# Tuning a minibinder against a DUF4312 family protein

The target was a DUF4312 family protein from Erysipelotrichaceae: MEDRELLQEKDYEISIQSSGKSREEVYQNLFKQLRNDIHSHIEGYLVEMHVESMRLVHEEIEKFTKKFLFFFLPVEHTRFTATAVFRVRVVEILKERDN

The starting design was a 94-residue minibinder: EEEEEEEEEEEEEAEFSKEIKLPDDDDDDEVFRIAASAVLPIMEELEERGRSPEDVEVDFSLTKELLPDGGILYRIKMSYRNRGEEEEEEEEEE

The predicted pose of the binder on its target:
Amino acid sequence: MEDRELLQEKDYEISIQSSGKSREEVYQNLFKQLRNDIHSHIEGYLVEMHVESMRLVHEEIEKFTKKFLFFFLPVEHTRFTATAVFRVRVVEILKERDN
Amino acid sequence: EEEEEEEEEEEEEAEFSKEIKLPDDDDDDEVFRIAASAVLPIMEELEERGRSPEDVEVDFSLTKELLPDGGILYRIKMSYRNRGEEEEEEEEEE
């Protein structure tokens, strides 16, 4: 395997866990972390990204009650947590630094 | 030829196509946010039907193009298909 050009294609399998107050928030956080994770893996310029699959490996719903000192009323809260595995193919352009 | 017969299936139209033009800034955080919002309805619908999200493969691509005026054009394409229909007997990957 030999990269003769600055254009490189790499495959990643990234497992991400996030939480939120709703499923919408969880998915937004999952993709936000995916973006950050991909950018930490590339060295050059992101040209193309393909998410070949996204699979939920684990999903959990936590319900708990917070006590409000001010109102004496217990308030029920729900937290969604999910773990997803992304298979991603990334195409990047390396900066011309090495020969 | 791609067997033209595919039109009779119709159900899997990948209609999530979006173009986003940004100025000189190379921040693609919003692009990923838009991608997440496109996936959400799919996952919610699967859950409403009682199906596992693992039965669906979501494919999306993000392409970055530098415009002549110095702006940056991002293109998002998204498609999905139902993997659960395939029986998932590919456990041979051990």

The site had a helical face, carrying target residues Y27, F31, R35 and H39, beside a strand running from Y45 to E59. The binder laid its first helix against that face and paired its second strand with the target's strand. Every structure and binding outcome described here was computed, not measured.

## The binder's helix and strand

Introducing I34V, in the binder's first helix, was predicted to raise binding. Neither isoleucine nor the smaller valine made steady contact with the target, so any effect was presumably indirect. Elsewhere, binder S37 gained a hydrogen bond to target Q28, and binder V39 and E54 reached target M54 and V57, respectively. The substitution was kept.

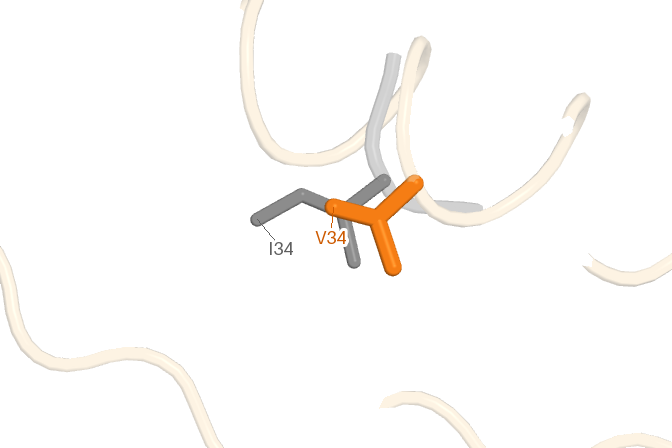
Binder I34V, with no target residue near enough to draw; close-ups show old side chains in gray, new ones in orange and target residues in blue. Only one of the repeated predictions is pictured each time, with dashes for its possible hydrogen bonds; the description keeps to bonds found in a majority of the models.

Where D59R, F60A, L62I and K64P were made in the binder's second strand, modelled affinity slipped. Alanine gave up the ring that had rested against target F31 and V51, and backbone hydrogen bonds to target V51 and M49 disappeared. Proline, lacking a backbone NH, may have loosened the pairing further. The set was dropped.

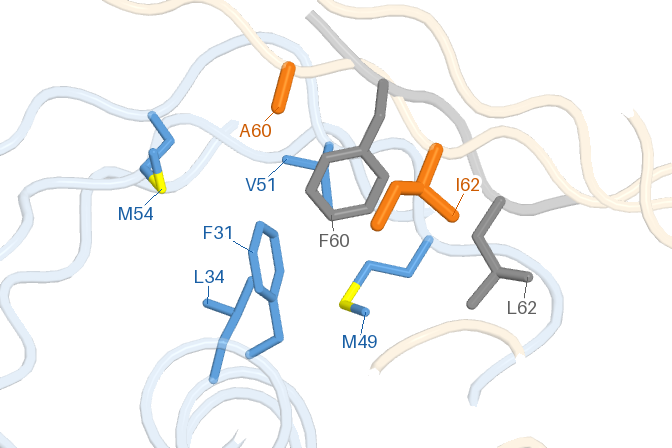
Binder F60A and L62I beside target F31, L34, M49, V51 and M54.

The helix mutant F32D, set against the best design so far, was predicted to bind far more weakly. Binder F32 had nestled against target L34, R35 and M49, a largely greasy surface that probably suited a ring better than a short, charged side chain. The mutant could not be placed reliably on the target.

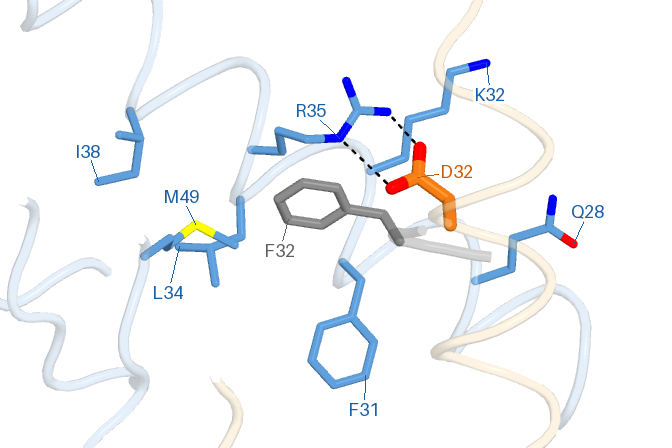
Binder F32D among target residues including F31, L34, R35 and M49.

## The margins of the interface

Introducing L66R in the second strand and E91A in the binder's tail raised predicted binding. Neither position touched the target steadily, before or after. Binder F32 and A36 gained contact with target F31 and Y27, respectively, and binder E54 hydrogen-bonded to target H58, though the contacts did not show why. Both substitutions were carried forward.

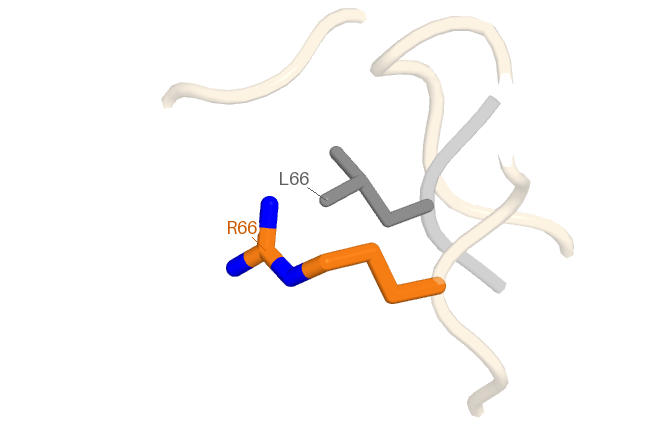
Binder L66R, with no target residue close enough to draw.

## Around target R35 and F31

Where D28T, S37R and D59K were made, computed affinity fell sharply. Binder D28, in the loop before the helix, had formed a salt bridge with target R35 and a hydrogen bond to target H39. Binder S37 had bonded to target Q28, while D59 only grazed target E52. Losing those polar links may have hurt, but no dependable model of the complex emerged.

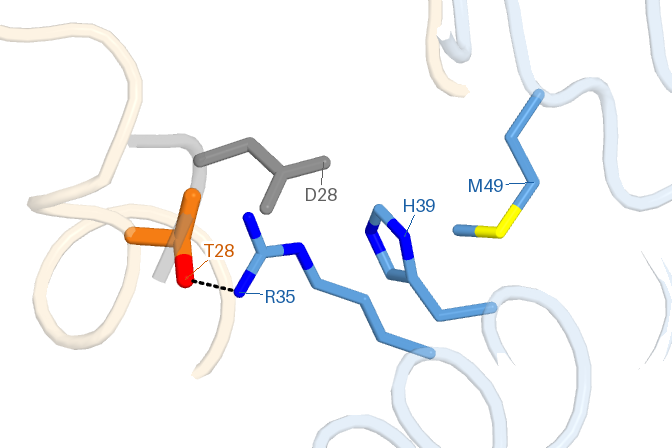
Binder D28T beside target R35, H39 and M49.

Compared with the best design so far, the mutant combining D28T and F32D was expected to bind much more weakly. T28 still touched target R35 but lost the salt bridge and the bond to target H39. D32 formed its own bridge to R35 while giving up target L34, I38 and M49. The new charge pair apparently could not cover those losses.

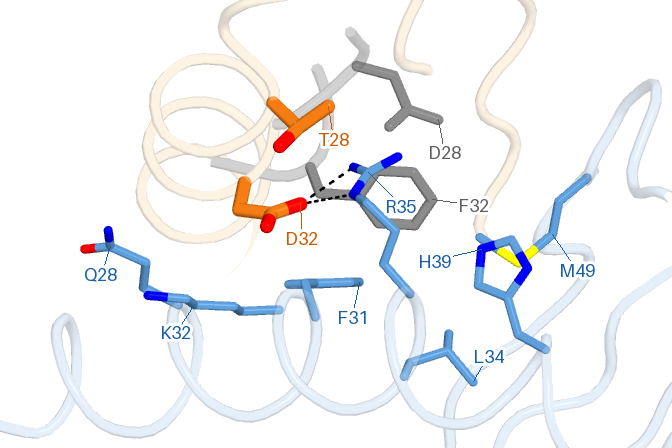
Binder F32D and D28T with target residues including F31, K32, R35 and H39.

Introducing F60I alone lowered predicted binding steeply. From the binder's strand, phenylalanine had reached target F31, V51, S53, M54 and F86. Isoleucine lost S53 and F86, and new backbone hydrogen bonds joined binder I60 to target E52 and binder S61 to target V51. In this sequence background the strand seemed to settle differently, and binder F32 also lost target L34 and I38.

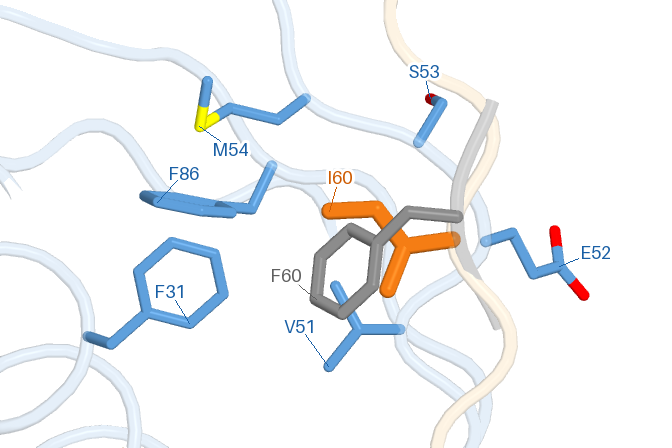
Binder F60I with target F31, V51, E52, S53, M54 and F86.

Where D28E, R33H, P53N and V58F were made, modelled affinity dropped a long way. The longer E28 kept the salt bridge to target R35 but missed H39. In the helix, H33 bonded to target E24, whereas R33 had bonded to Q28. In the following loop, N53 lost proline's contacts with target L56 and E59, while F58 held target M54 as valine had. No single cause could be separated out.

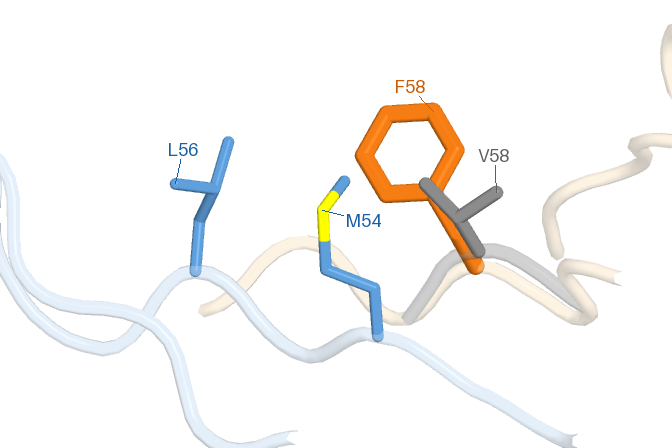
Binder V58F next to target M54 and L56.

## Across the helical face and the paired strands

The mutant carrying A35L, E57Q, D59K and N82V was predicted to bind more tightly than the best design so far. L35 offered target F31 a larger hydrophobic side chain, Q57 traded a salt bridge with target R87 for contact with R55, and K59 settled against target E52. V82 made no steady contact. Removing an acid beside E52 plausibly helped, as did binder F60's regained backbone bond to target V51, but the credit belonged to the group. All four were kept.

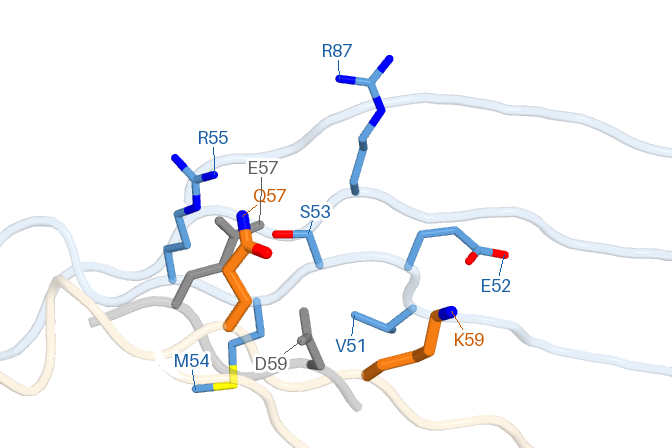
Binder E57Q and D59K with target residues including E52, R55 and R87.

Introducing D29A, A36L, K64L and R83E greatly lowered computed binding. A29 could not keep aspartate's salt bridge to target R35, and L64 lost the hydrogen bonds to the backbone of target L46 and V47. The bulkier L36 met the same target residues as alanine: Y27, Q28 and F31. R83E removed a positive charge near target R55, but any relief was apparently outweighed.

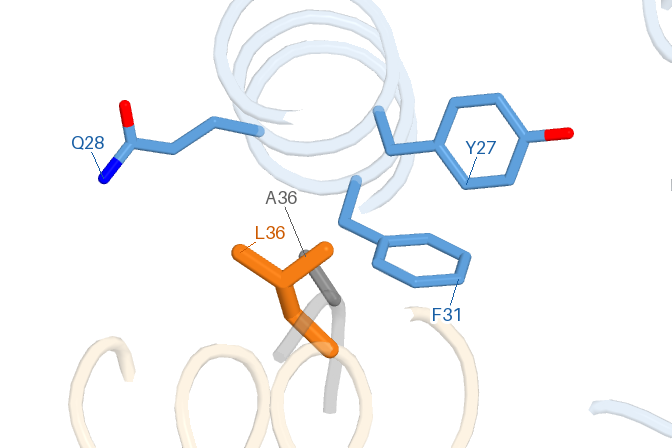
Binder A36L against target Y27, Q28 and F31.

Where K59H, F60M and L62M were made along the strand, expected affinity fell heavily. H59 only brushed target E52 and S53. M60 kept target F31 and V51 but exchanged L34 and M49 for M54, and M62 lost the backbone pairing with target M49. The flexible methionines may have seated the binder differently, since its D29 also lost the salt bridge to target R35.

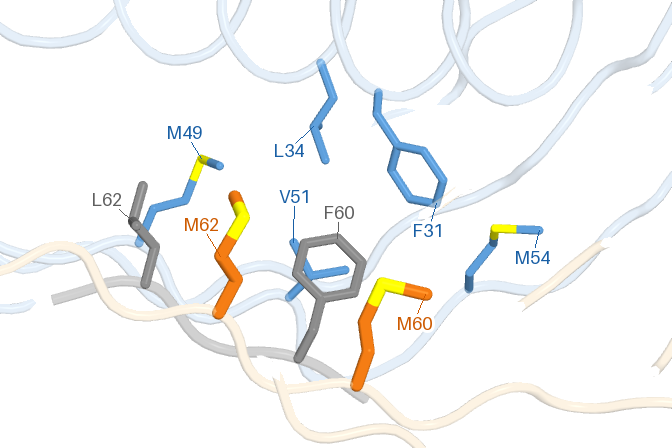
Binder F60M and L62M with target F31, L34, M49, V51 and M54.

Against the best design so far, the mutant with E54R, F60I and T63I came out as the tighter predicted binder. Loop residue R54 only skimmed target L56 through E59, where glutamate had leaned on V57, and I63 met target E48 as threonine had. I60 lost target L34 and M49 but kept F31, V51 and the backbone bond to V51, while binder S61 gained a hydrogen bond to target H50.

F60I had been costly on its own in an earlier design, so its effect probably depended on its neighbours and on how the strands paired. All three substitutions were carried forward.

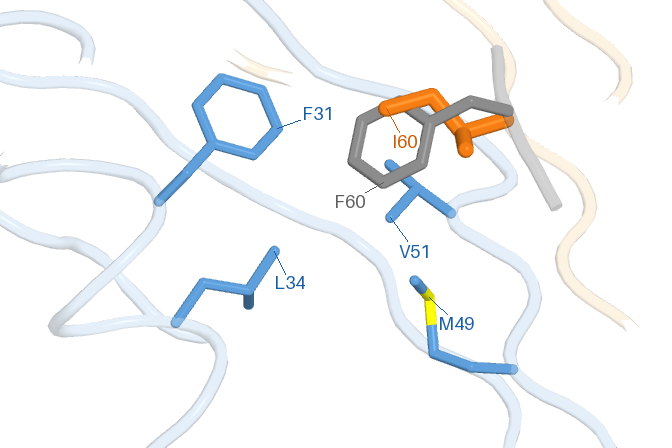
Binder F60I beside target F31, L34, M49 and V51.

## The start of the binder's helix and its flanking loops

Introducing F32D and P53H lowered modelled binding. H53 touched target L56 just as proline had. D32 made a salt bridge to target R35 and a hydrogen bond to the backbone of target K32, but left target L34, I38 and M49 behind. Polar bonds again seemed a poor exchange for hydrophobic cover.

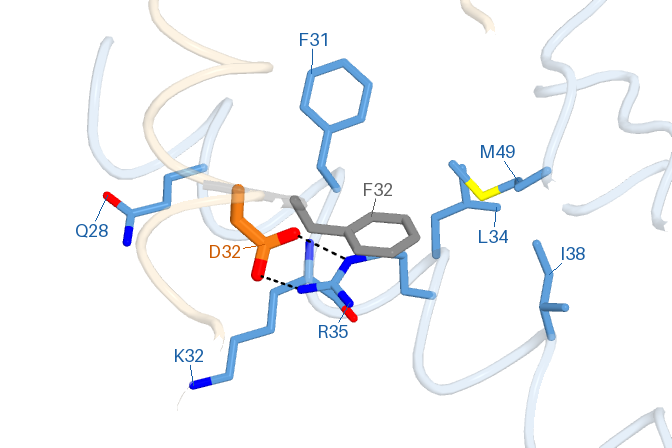
Binder F32D with target residues including K32, L34, R35, I38 and M49.

Where D28T and P53H were made, predicted affinity plunged. H53 again preserved the contact with target L56, but T28 hardly reached target R35, and neighbouring binder D29 lost its salt bridge to that arginine too. The contacts pointed to position 28 as the likelier cause.

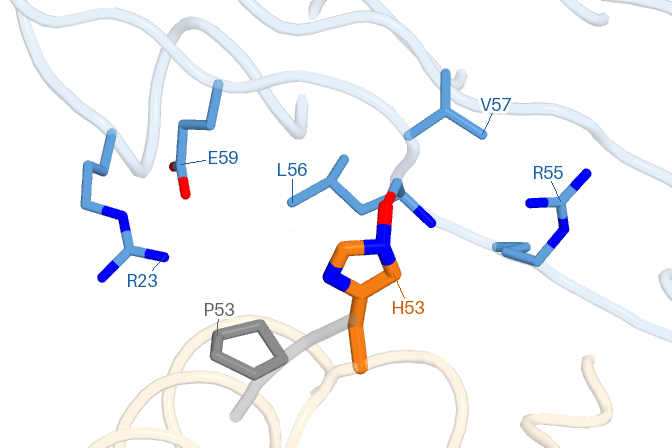
Binder P53H near target R23, R55, L56, V57 and E59.

The mutant with F32L and I60V was computed to bind far more weakly than the best design so far. V60 retained isoleucine's contacts with target F31 and V51. L32 touched target F31 and K32 but lost L34, R35, I38 and M49. This suggested that position 32 needed the ring's size and shape as well as its greasiness, although I60V may have contributed.

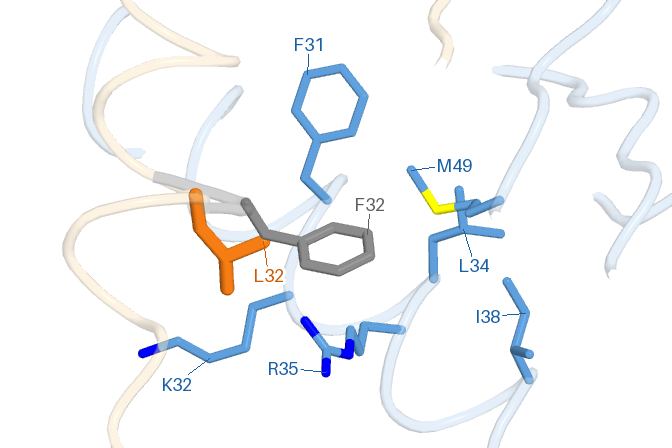
Binder F32L among target F31, K32, L34, R35, I38 and M49.

Introducing D27S, F32D and V58I left predicted binding about intact. Binder loop position 27 made no steady contact either way, and I58 kept valine's packing and backbone bond with target M54. D32 once more exchanged target L34, I38 and M49 for a salt bridge to R35. The companion substitutions may have compensated, but the contacts did not explain how. The mutant was not adopted.

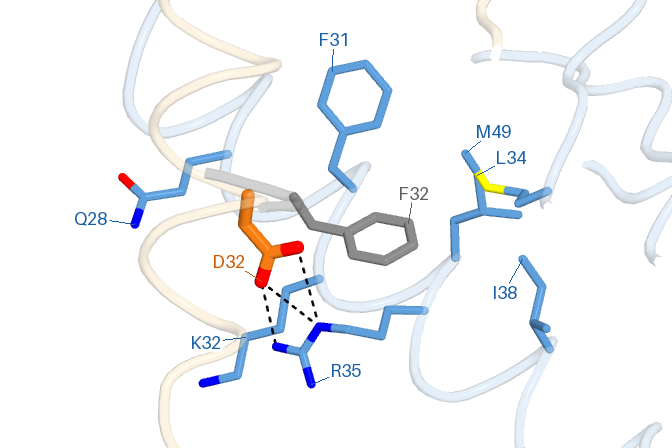
Binder F32D near target residues including Q28, F31, K32 and R35.

Where F32D was made alone in the same design, computed affinity slipped. Aspartate touched target F31 and K32 and bridged to R35, without the ring's reach to L34, I38 and M49. Binder D29 lost its own bridge to R35, and binder D28 its bond to target H39, so the extra acid seemed to rearrange the polar network without strengthening it.

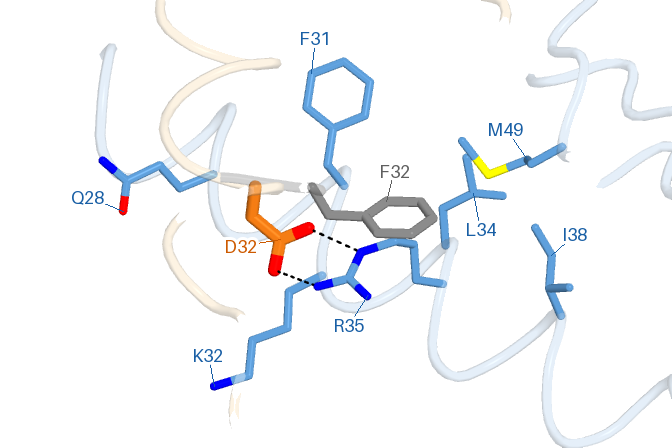
Binder F32D facing target residues including F31, L34, R35 and I38.

Next to the best design so far, the mutant with F32G and Q57E was the weaker predicted binder. E57 stayed against target R55 and added a hydrogen bond to target S53. Glycine, which has no side chain and tends to destabilize helices, kept only a glancing contact with target F31. The missing ring was the more plausible cause.

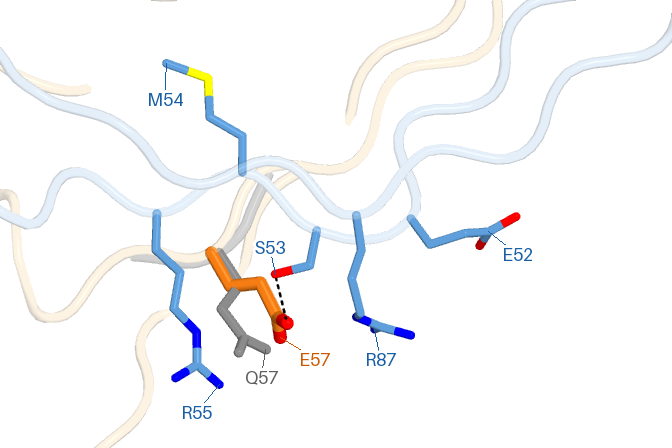
Binder Q57E with target E52, S53, M54, R55 and R87.

Introducing D28T alone lowered predicted binding by a wide margin. Neutral threonine still touched target R35 and hydrogen-bonded to it, but the salt bridge and the bond to target H39 were gone. Binder F32 also lost target L34 and I38, suggesting that the aspartate had helped hold the start of the helix in place.

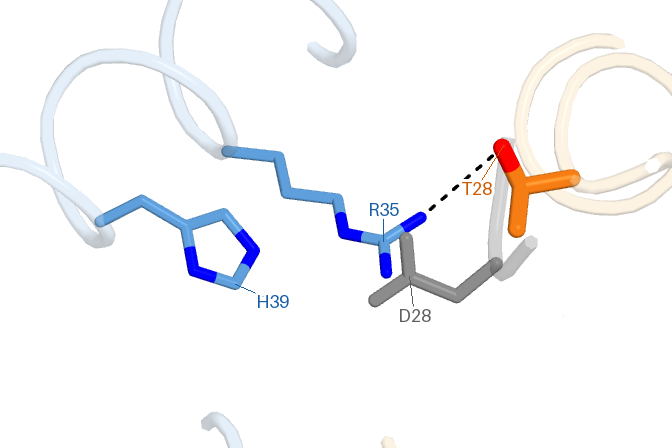
Binder D28T beside target R35 and H39.

## The whole interface

The best design overall carried I34V, A35L, E54R, E57Q, D59K, F60I, T63I, L66R, N82V and E91A, and was predicted to bind far better than the starting design.

Its sequence was: EEEEEEEEEEEEEAEFSKEIKLPDDDDDDEVFRVLASAVLPIMEELEERGRSPRDVQVKISLIKERLPDGGILYRIKMSYRVRGEEEEEEAEEE

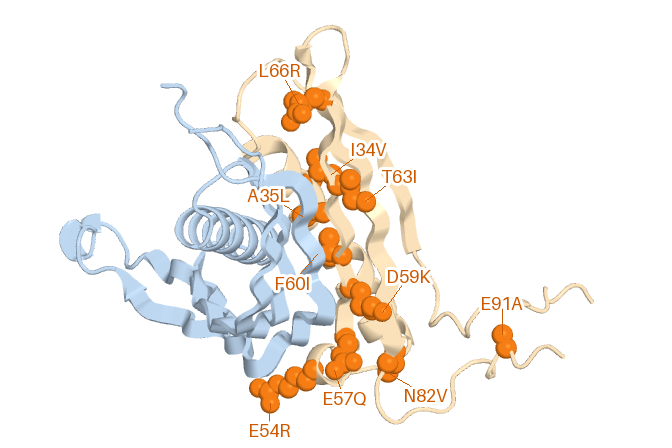
The final complex, with the target in pale blue, the binder in pale orange and side chains that differ from the start as orange spheres.

The predictions favored an acidic grip on target R35, supplied by binder D28 and D29, with D28 also reaching target H39. Every mutant that replaced either aspartate fared much worse, though only D28T was tested alone. Beside them, the models preferred phenylalanine at binder position 32, spanning target F31, L34, R35, I38 and M49. No mutant with aspartate, leucine or glycine there improved, and only one held level. Further along the helix, hydrophobic binder residues L35, A36, V39, L40 and M43 covered the surface around target Y27 and F31.

On the strand, the predictions favored backbone pairing of binder V58, I60, L62 and K64 with target M54, V51, M49 and V47, respectively. Binder position 60 called for a substantial hydrophobic side chain against target F31 and V51: phenylalanine or, with suitable neighbours, isoleucine. The changes to avoid, by these models, were those that stripped the acids from around target R35, removed the ring at binder position 32 or loosened the pairing between the strands.